Sequence variants of a minibinder against a bacterial PemK-like protein

The target is a bacterial PemK-like protein, a relative of the toxins of toxin–antitoxin systems. The site lies across several of its strands and the neighbouring loops and helices, and mixes exposed hydrophobic side chains with acidic and basic ones.

Target sequence: MKESGQVVLFRFPLTDLAEGKLRPALLINEAPGPYDDWLICMVSSQLHQQIEGFDELIEEGDSDFQKSGLKKTSVVRISRLAVVEGDVLEGRIGRINSNRMQRTQRRLADWIGRSQSGAAESA

The binder is an 80-residue helical protein that meets this site mainly through helices 2 and 3.

Starting binder sequence: MSKFEELAKELEEKFKFEDEEEREELIFQALQTLFLLLRAKKKGGGEDDPSVQFAFAILEKSGGEIFKKMKKVVIEYFKE

In silico complex, binder last:
Amino acid sequence: MKESGQVVLFRFPLTDLAEGKLRPALLINEAPGPYDDWLICMVSSQLHQQIEGFDELIEEGDSDFQKSGLKKTSVVRISRLAVVEGDVLEGRIGRINSNRMQRTQRRLADWIGRSQSGAAESA
Amino acid sequence: MSKFEELAKELEEKFKFEDEEEREELIFQALQTLFLLLRAKKKGGGEDDPSVQFAFAILEKSGGEIFKKMKKVVIEYFKE
């Protein structure tokens, strides 16, 4: 059962599908409407992509790192969003703790609610 | 799959990026949007489908000018 705060894998459909690349993502919330659709954001091990003061960093020493299912320090890229049908999600590998999820949701909500200079430049 | 492959190729040509991960993410977002539109069509709907409307709203807020251009390309492929 899909829940906010879960870390899931999804497949880029255009890589050679026999050996397609799987990427982690964070389930943010159900999309409104009658389908099993989800708002997700990307999770990346490319640490230089972190927007300081905005993105969450999940480090190997953090209390929720092991249960997240991630294999190394990763960035929750809060502004890298997608809306996906639940059937494209290949499987759940873990979840983050509630404090990290609340921070993520607050930062997303604050950013989405700004209409100008929405990038994290002022952070 | 050929329809999605054609869209992806057109997006790569129109939206050249220096960061390969950014390119993959944006193309994925466009393909998922097309997927939602095609599902809506199979149920007798279109762009007015709630899932499609939500995706447009979110991605216009996060993607700005790039998403607006990608949306035009996606809609062209949807109308086939």

All structures and outcomes described here are computational predictions of the interface, and none is a laboratory measurement. Each round makes a mutation in the current lead, initially the starting design, and compares the variant with that lead. Mutations always refer to the binder.

Round 1. F54D replaces a helix 3 phenylalanine that rests against target Ala31, Pro32, Leu39 and Val83. The variant comes out far behind in the prediction. Asp54 finds no stable partner, and new hydrogen bonds from binder Ser62 to the target backbone do not compensate. A short, charged side chain is probably a poor cover for this nonpolar patch.

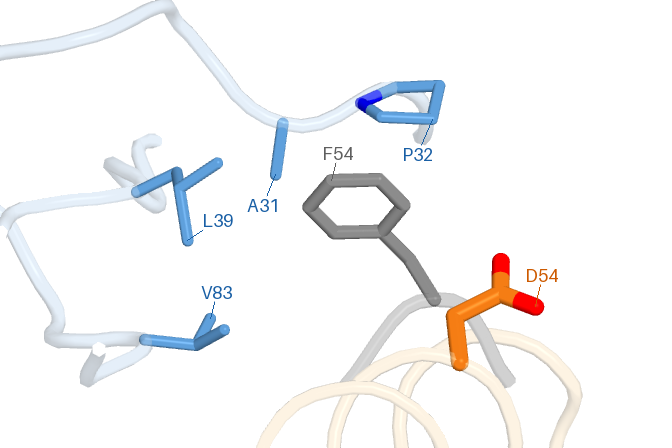
F54D beside target Ala31, Pro32, Leu39 and Val83, with the old side chain in gray, the new one in orange and target residues in blue. Here and below, any dashes link polar atoms that lie close in one sampled model; the text counts only contacts that most of the models share.

Round 2. F35R changes a helix 2 residue whose ring lies against target Glu85. The prediction puts this variant far ahead, and it becomes the current lead. Arg35 forms salt bridges with target Glu85 and Asp87 and touches Val88, while binder Leu36 also reaches Glu85. The likely benefit is that an acidic surface now faces a hydrogen-bond donor instead of a nonpolar ring.

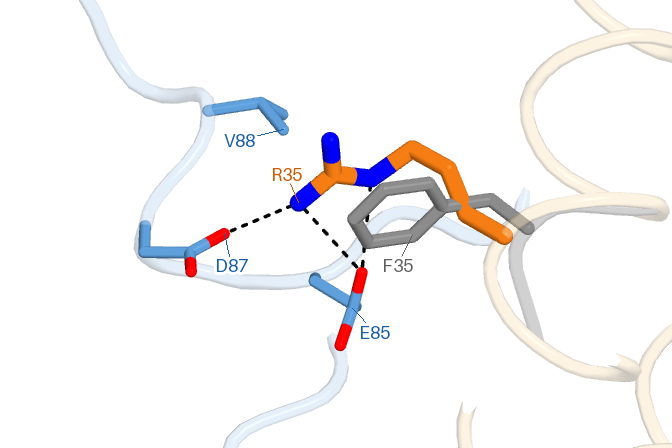
F35R with target Glu85, Asp87 and Val88.

Round 3. R39M alters the next turn of helix 2, where Arg39 contacts target Tyr35 and pairs with Asp37 and Glu85. This design falls far behind the current lead. Met39 keeps only the Tyr35 contact, binder Arg35 picks up target Asp37, and binder Phe28 loses target Met42 and Ala82. Lost charge pairing may not be the whole cause, since a long nonpolar side chain could itself be unfavorable beside these acids.

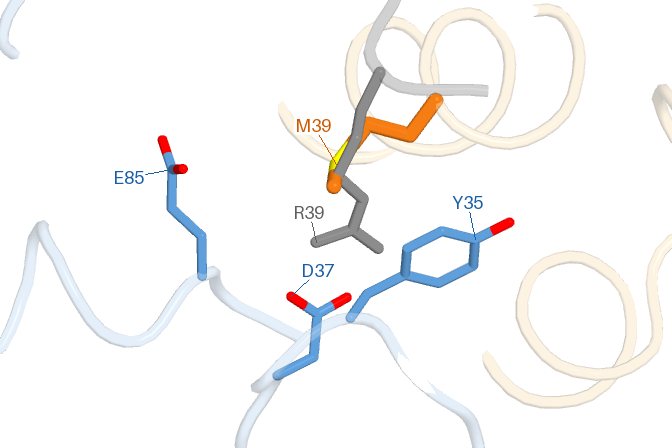
R39M with target Tyr35, Asp37 and Glu85.

Round 4. L59H exchanges a helix 3 leucine that touches target Ala82. The variant comes out ahead, so the current lead now carries F35R/L59H. His59 stays against Ala82 and adds a hydrogen bond to the backbone of target Val83. It plausibly helps by satisfying an exposed polar group on the strand without giving up the packing.

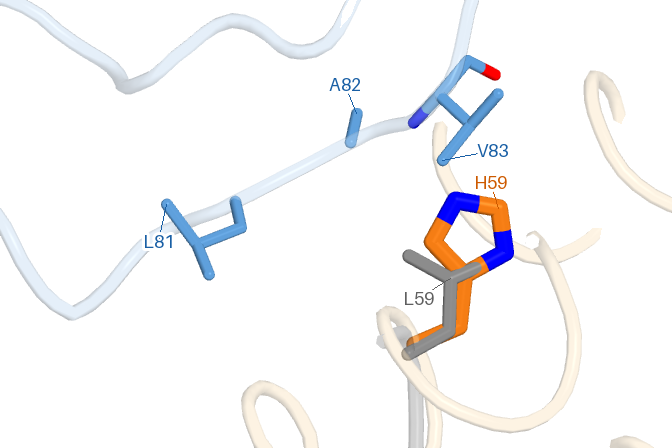
L59H beside target Leu81, Ala82 and Val83.

Round 5. In S51W, tryptophan takes the place of a helix 3 serine that contacts target Tyr35. The result is about level with the current lead, and serine stays. Trp51 spreads along the target loop from Pro32 to Tyr35. Covering more of this loop apparently adds little.

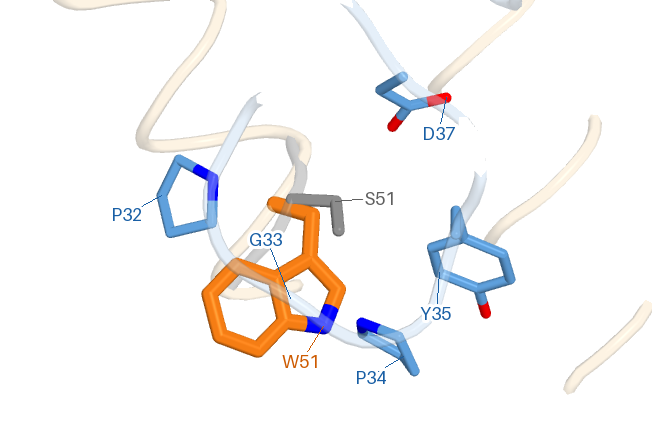
S51W with target Pro32, Gly33, Pro34, Tyr35 and Asp37.

Round 6. S62Y replaces a helix 3 serine that sits against target Leu81 and hydrogen-bonds to the backbone of Ser79 and Leu81. In the prediction, the variant lands far behind. Tyr62 trades those interactions for packing and a hydrogen bond with target Arg80. Its hydroxyl probably lies too far from the helix to reach the backbone groups that serine engages.

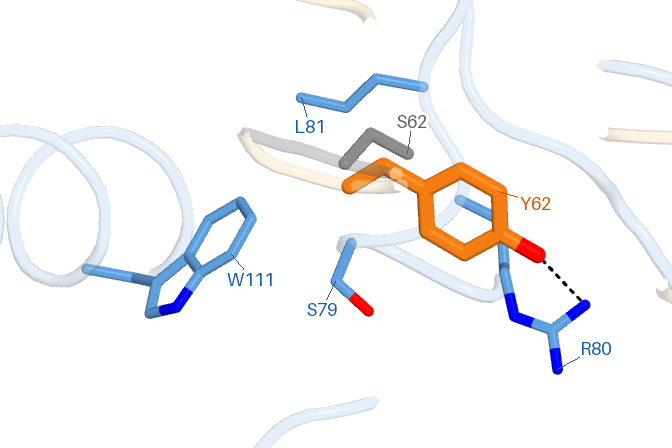
S62Y with target Ser79, Arg80, Leu81 and Trp111.

Round 7. I58L moves the branch point of a helix 3 side chain nestled among target Leu39, Leu81 and Val83. Neither design comes out clearly ahead, so isoleucine is retained. Leu58 keeps Leu39 and Val83 but loses Leu81, suggesting that this hydrophobic patch accepts some variation in aliphatic shape.

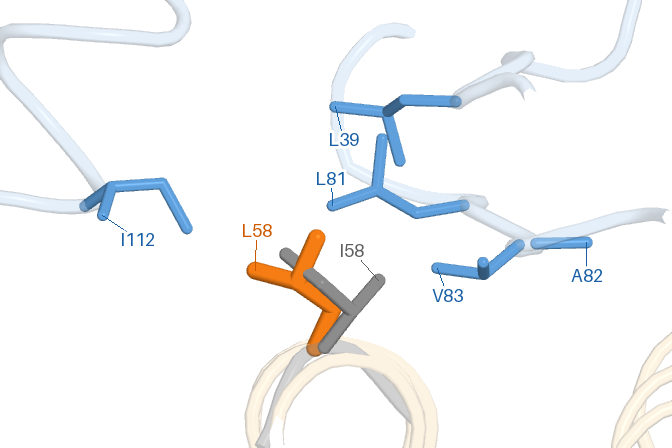
I58L among target Leu39, Leu81, Ala82, Val83 and Ile112.

Round 8. F28S removes a helix 2 ring that contacts target Phe10, Phe12, Met42, Ala82 and Val84. The prediction is essentially unchanged, and the current lead stands. Ser28 touches only Phe10, which binder Gln32 now also reaches. The contacts do not explain why so much packing can be lost at no evident cost.

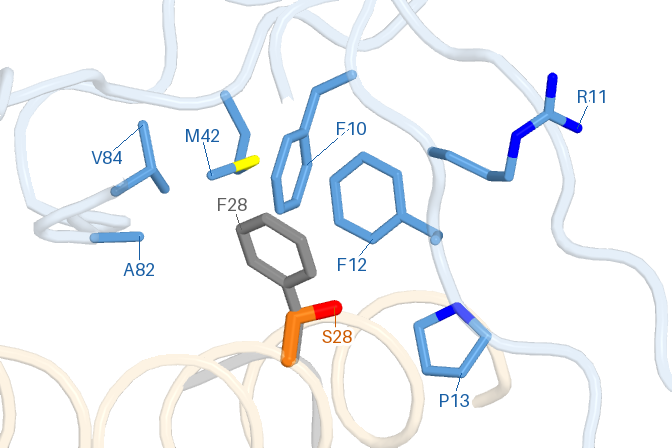
F28S with target Phe10, Phe12, Met42, Ala82 and Val84.

Round 9. H59Y enlarges the helix 3 residue that touches target Ala82 and hydrogen-bonds to the Val83 backbone. The variant comes out far behind. Tyr59 preserves these interactions and also leans on Val83, while binder Leu36 loses target Glu85. The contacts offer no clear explanation, although the longer ring may fit less easily against the strand.

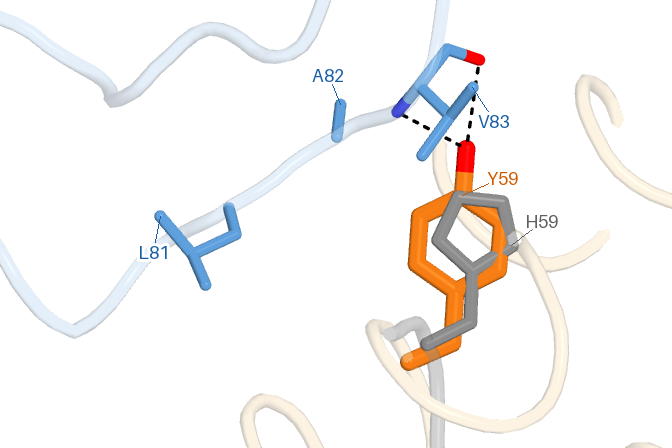
H59Y beside target Leu81, Ala82 and Val83.

Round 10. E24F substitutes a ring for the helix 2 glutamate that touches target Phe12 and forms a salt bridge with Arg23. The designs come out about even, and the mutation is not kept. Phe24 lies against target Phe10, Phe12 and Arg23, so added packing may offset the missing charge pair.

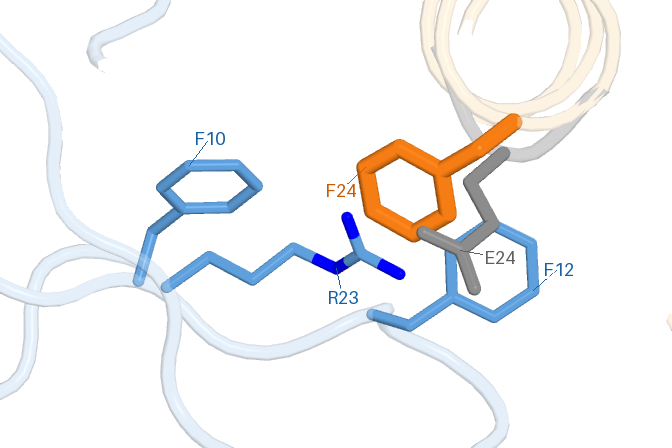
E24F with target Phe10, Phe12 and Arg23.

Round 11. E21D shortens a helix 2 acid that hydrogen-bonds to target Ser44, touches Gln46 and pairs with Arg77. The prediction shows no clear difference, leaving glutamate in place. Asp21 instead forms a salt bridge with target Arg23 and a hydrogen bond with Gln49, while binder Glu25 takes over Arg77. This polar region seems to offer interchangeable partners.

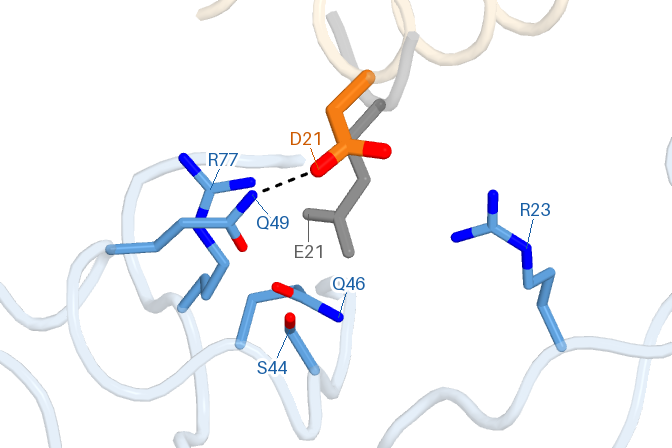
E21D among target Arg23, Ser44, Gln46, Gln49 and Arg77.

Round 12. E24L returns to the glutamate that contacts target Phe12 and pairs with Arg23. The variant runs level with the current lead and is not carried forward. Leu24 touches target Phe12 and Thr15. As with phenylalanine, nonpolar contact appears to be an adequate substitute for the salt bridge.

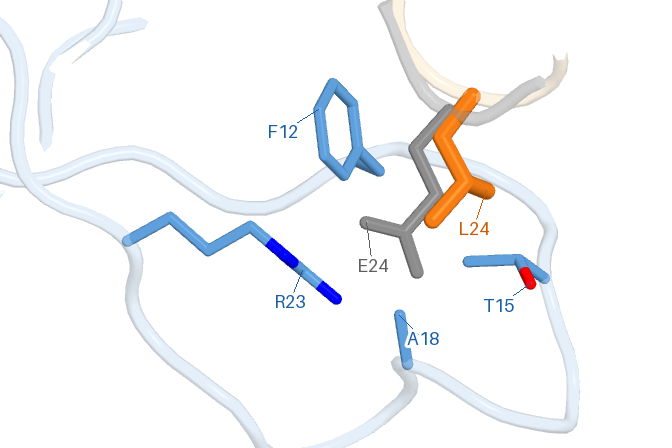
E24L with target Phe12, Thr15, Ala18 and Arg23.

Round 13. K61E reverses the charge of a helix 3 residue lying against target Trp111 and Ile112. It comes out neither ahead nor behind, and lysine remains. Glu61 keeps that packing and gains a salt bridge with target Arg114. The new pair may be too exposed to water to contribute much.

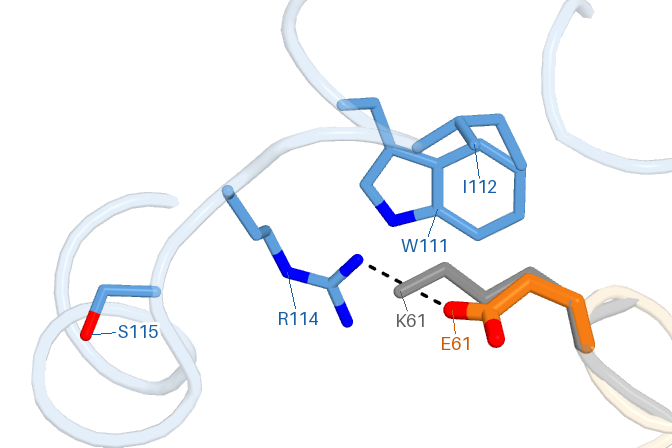
K61E beside target Trp111, Ile112, Arg114 and Ser115.

Round 14. R35H replaces the helix 2 arginine that pairs with target Glu85 and Asp87 and touches Val88. The predicted outcome is about the same, so the current lead keeps arginine. His35 makes just a hydrogen bond to Glu85. This suggests that a polar partner for Glu85 matters more here than a full positive charge.

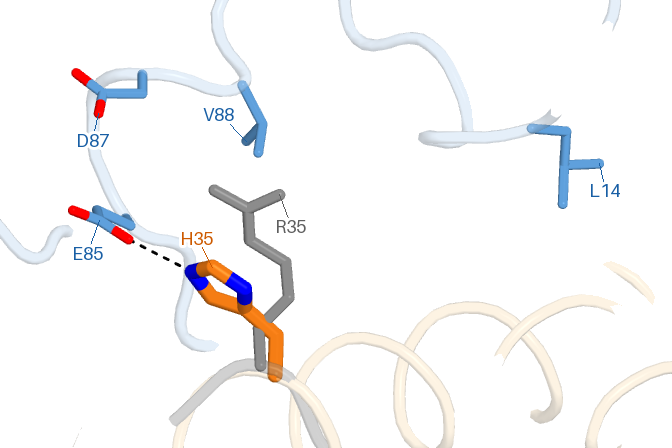
R35H with target Glu85, Asp87 and Val88.

Round 15. F28M puts a flexible chain in place of the ring that meets target Phe10, Phe12, Met42, Ala82 and Val84. The variant roughly ties with the current lead and is set aside. Met28 retains Phe10, Phe12 and Ala82. Together with the serine variant, it implies that this position does not depend on an aromatic ring.

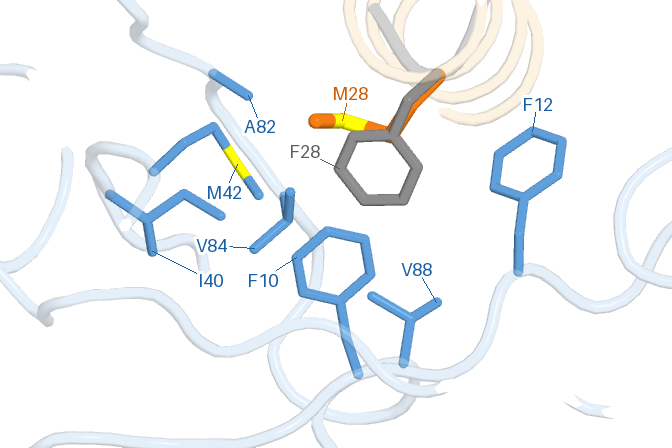
F28M among target Phe10, Phe12, Met42, Ala82 and Val84.

Round 16. Q32K adds a positive charge to helix 2, where glutamine rests on target Val84. The prediction hardly moves, and the mutation is dropped. Lys32 still touches Val84 but forms no salt bridge, and binder Arg35 loses its pairing with target Asp87. The added charge seems to find no useful partner.

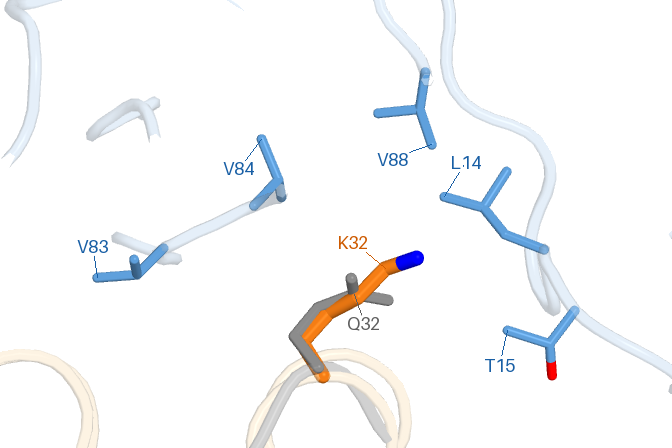
Q32K with target Leu14, Thr15, Val83, Val84 and Val88.

Round 17. Q32I swaps the same glutamine, against target Val84, for a branched hydrophobic residue. This variant comes out level, leaving the current lead unchanged. Ile32 also contacts only Val84, which is apparently served equally well by polar, charged and nonpolar side chains.

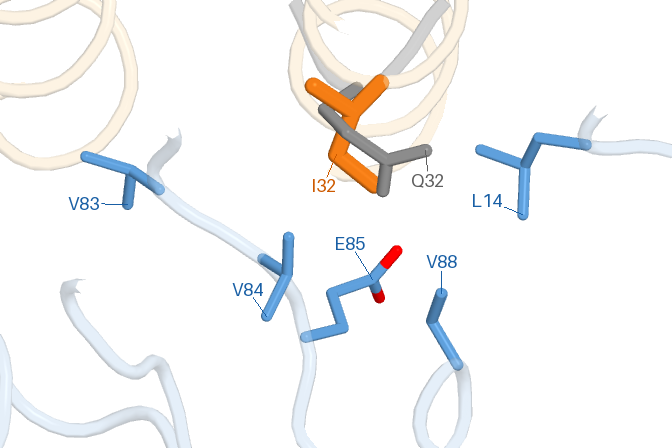
Q32I with target Leu14, Val83, Val84, Glu85 and Val88.

Round 18. S62N introduces an amide at the helix 3 serine that hydrogen-bonds to the backbone of target Ser79 and Leu81. The prediction places it behind the current lead. Like tyrosine, Asn62 gives up those bonds to lie against and hydrogen-bond with target Arg80, though the setback is smaller. Polarity alone seems insufficient, and serine's short reach probably matters.

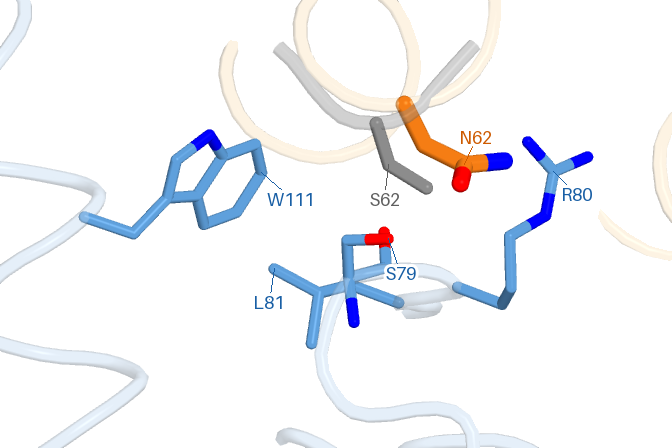
S62N beside target Ser79, Arg80, Leu81 and Trp111.

Round 19. R39A truncates the helix 2 arginine that touches target Tyr35 and forms salt bridges with Asp37 and Glu85. The variant keeps pace with the current lead without displacing it. Ala39 retains Tyr35, binder Arg35 shifts from target Asp87 to Asp37, and binder Gln32 bonds to the target Glu85 backbone. Arg35 also reaches Asp37 in R39M, so that pairing cannot explain the contrast. Methionine's bulk may be responsible, but the comparison is imperfect because only the alanine variant carries His59.

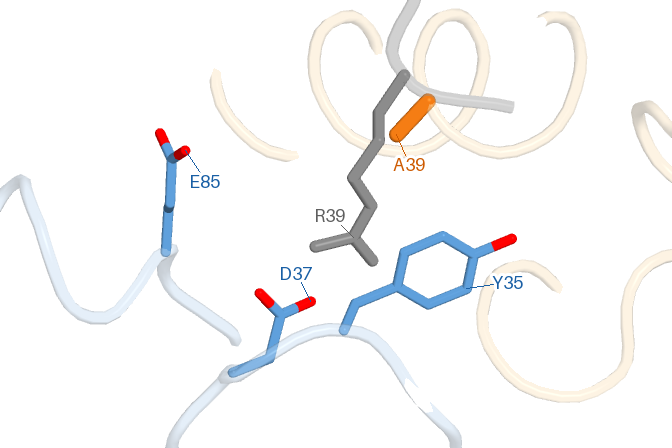
R39A with target Tyr35, Asp37 and Glu85.

The best design overall is F35R/L59H, which comes out far ahead of the starting design and has a confidently predicted interface.

Final binder sequence: MSKFEELAKELEEKFKFEDEEEREELIFQALQTLRLLLRAKKKGGGEDDPSVQFAFAIHEKSGGEIFKKMKKVVIEYFKE

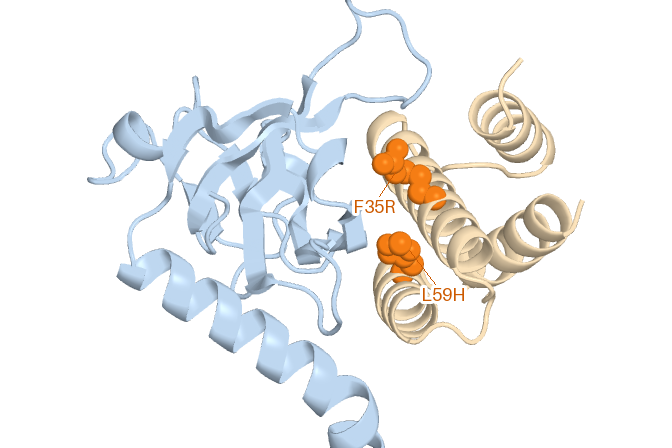
The whole final complex, with the target in pale blue, the binder in pale orange and the F35R/L59H side chains as orange spheres.

Against this target, the predictions favor a binder that covers the nonpolar patch around target Leu39 and Val83, hydrogen-bonds to the adjacent backbone, and offers target Glu85 a polar partner. On binder helix 3, this means hydrophobic Phe54, with isoleucine or leucine at 58, along with His59 and the small Ser62 for the backbone of target Ser79, Leu81 and Val83. On helix 2, it means arginine or histidine at 35 rather than phenylalanine.

The predictions disfavor aspartate at binder position 54, tyrosine at 59, the larger asparagine and tyrosine at 62, and methionine at 39, where arginine and alanine fare alike. Binder positions 21, 24, 28, 32, 51 and 61 tolerate the individual mutations tried, whether these add contacts or remove them, so the extent of a residue's modelled contacts is a poor guide to its importance here.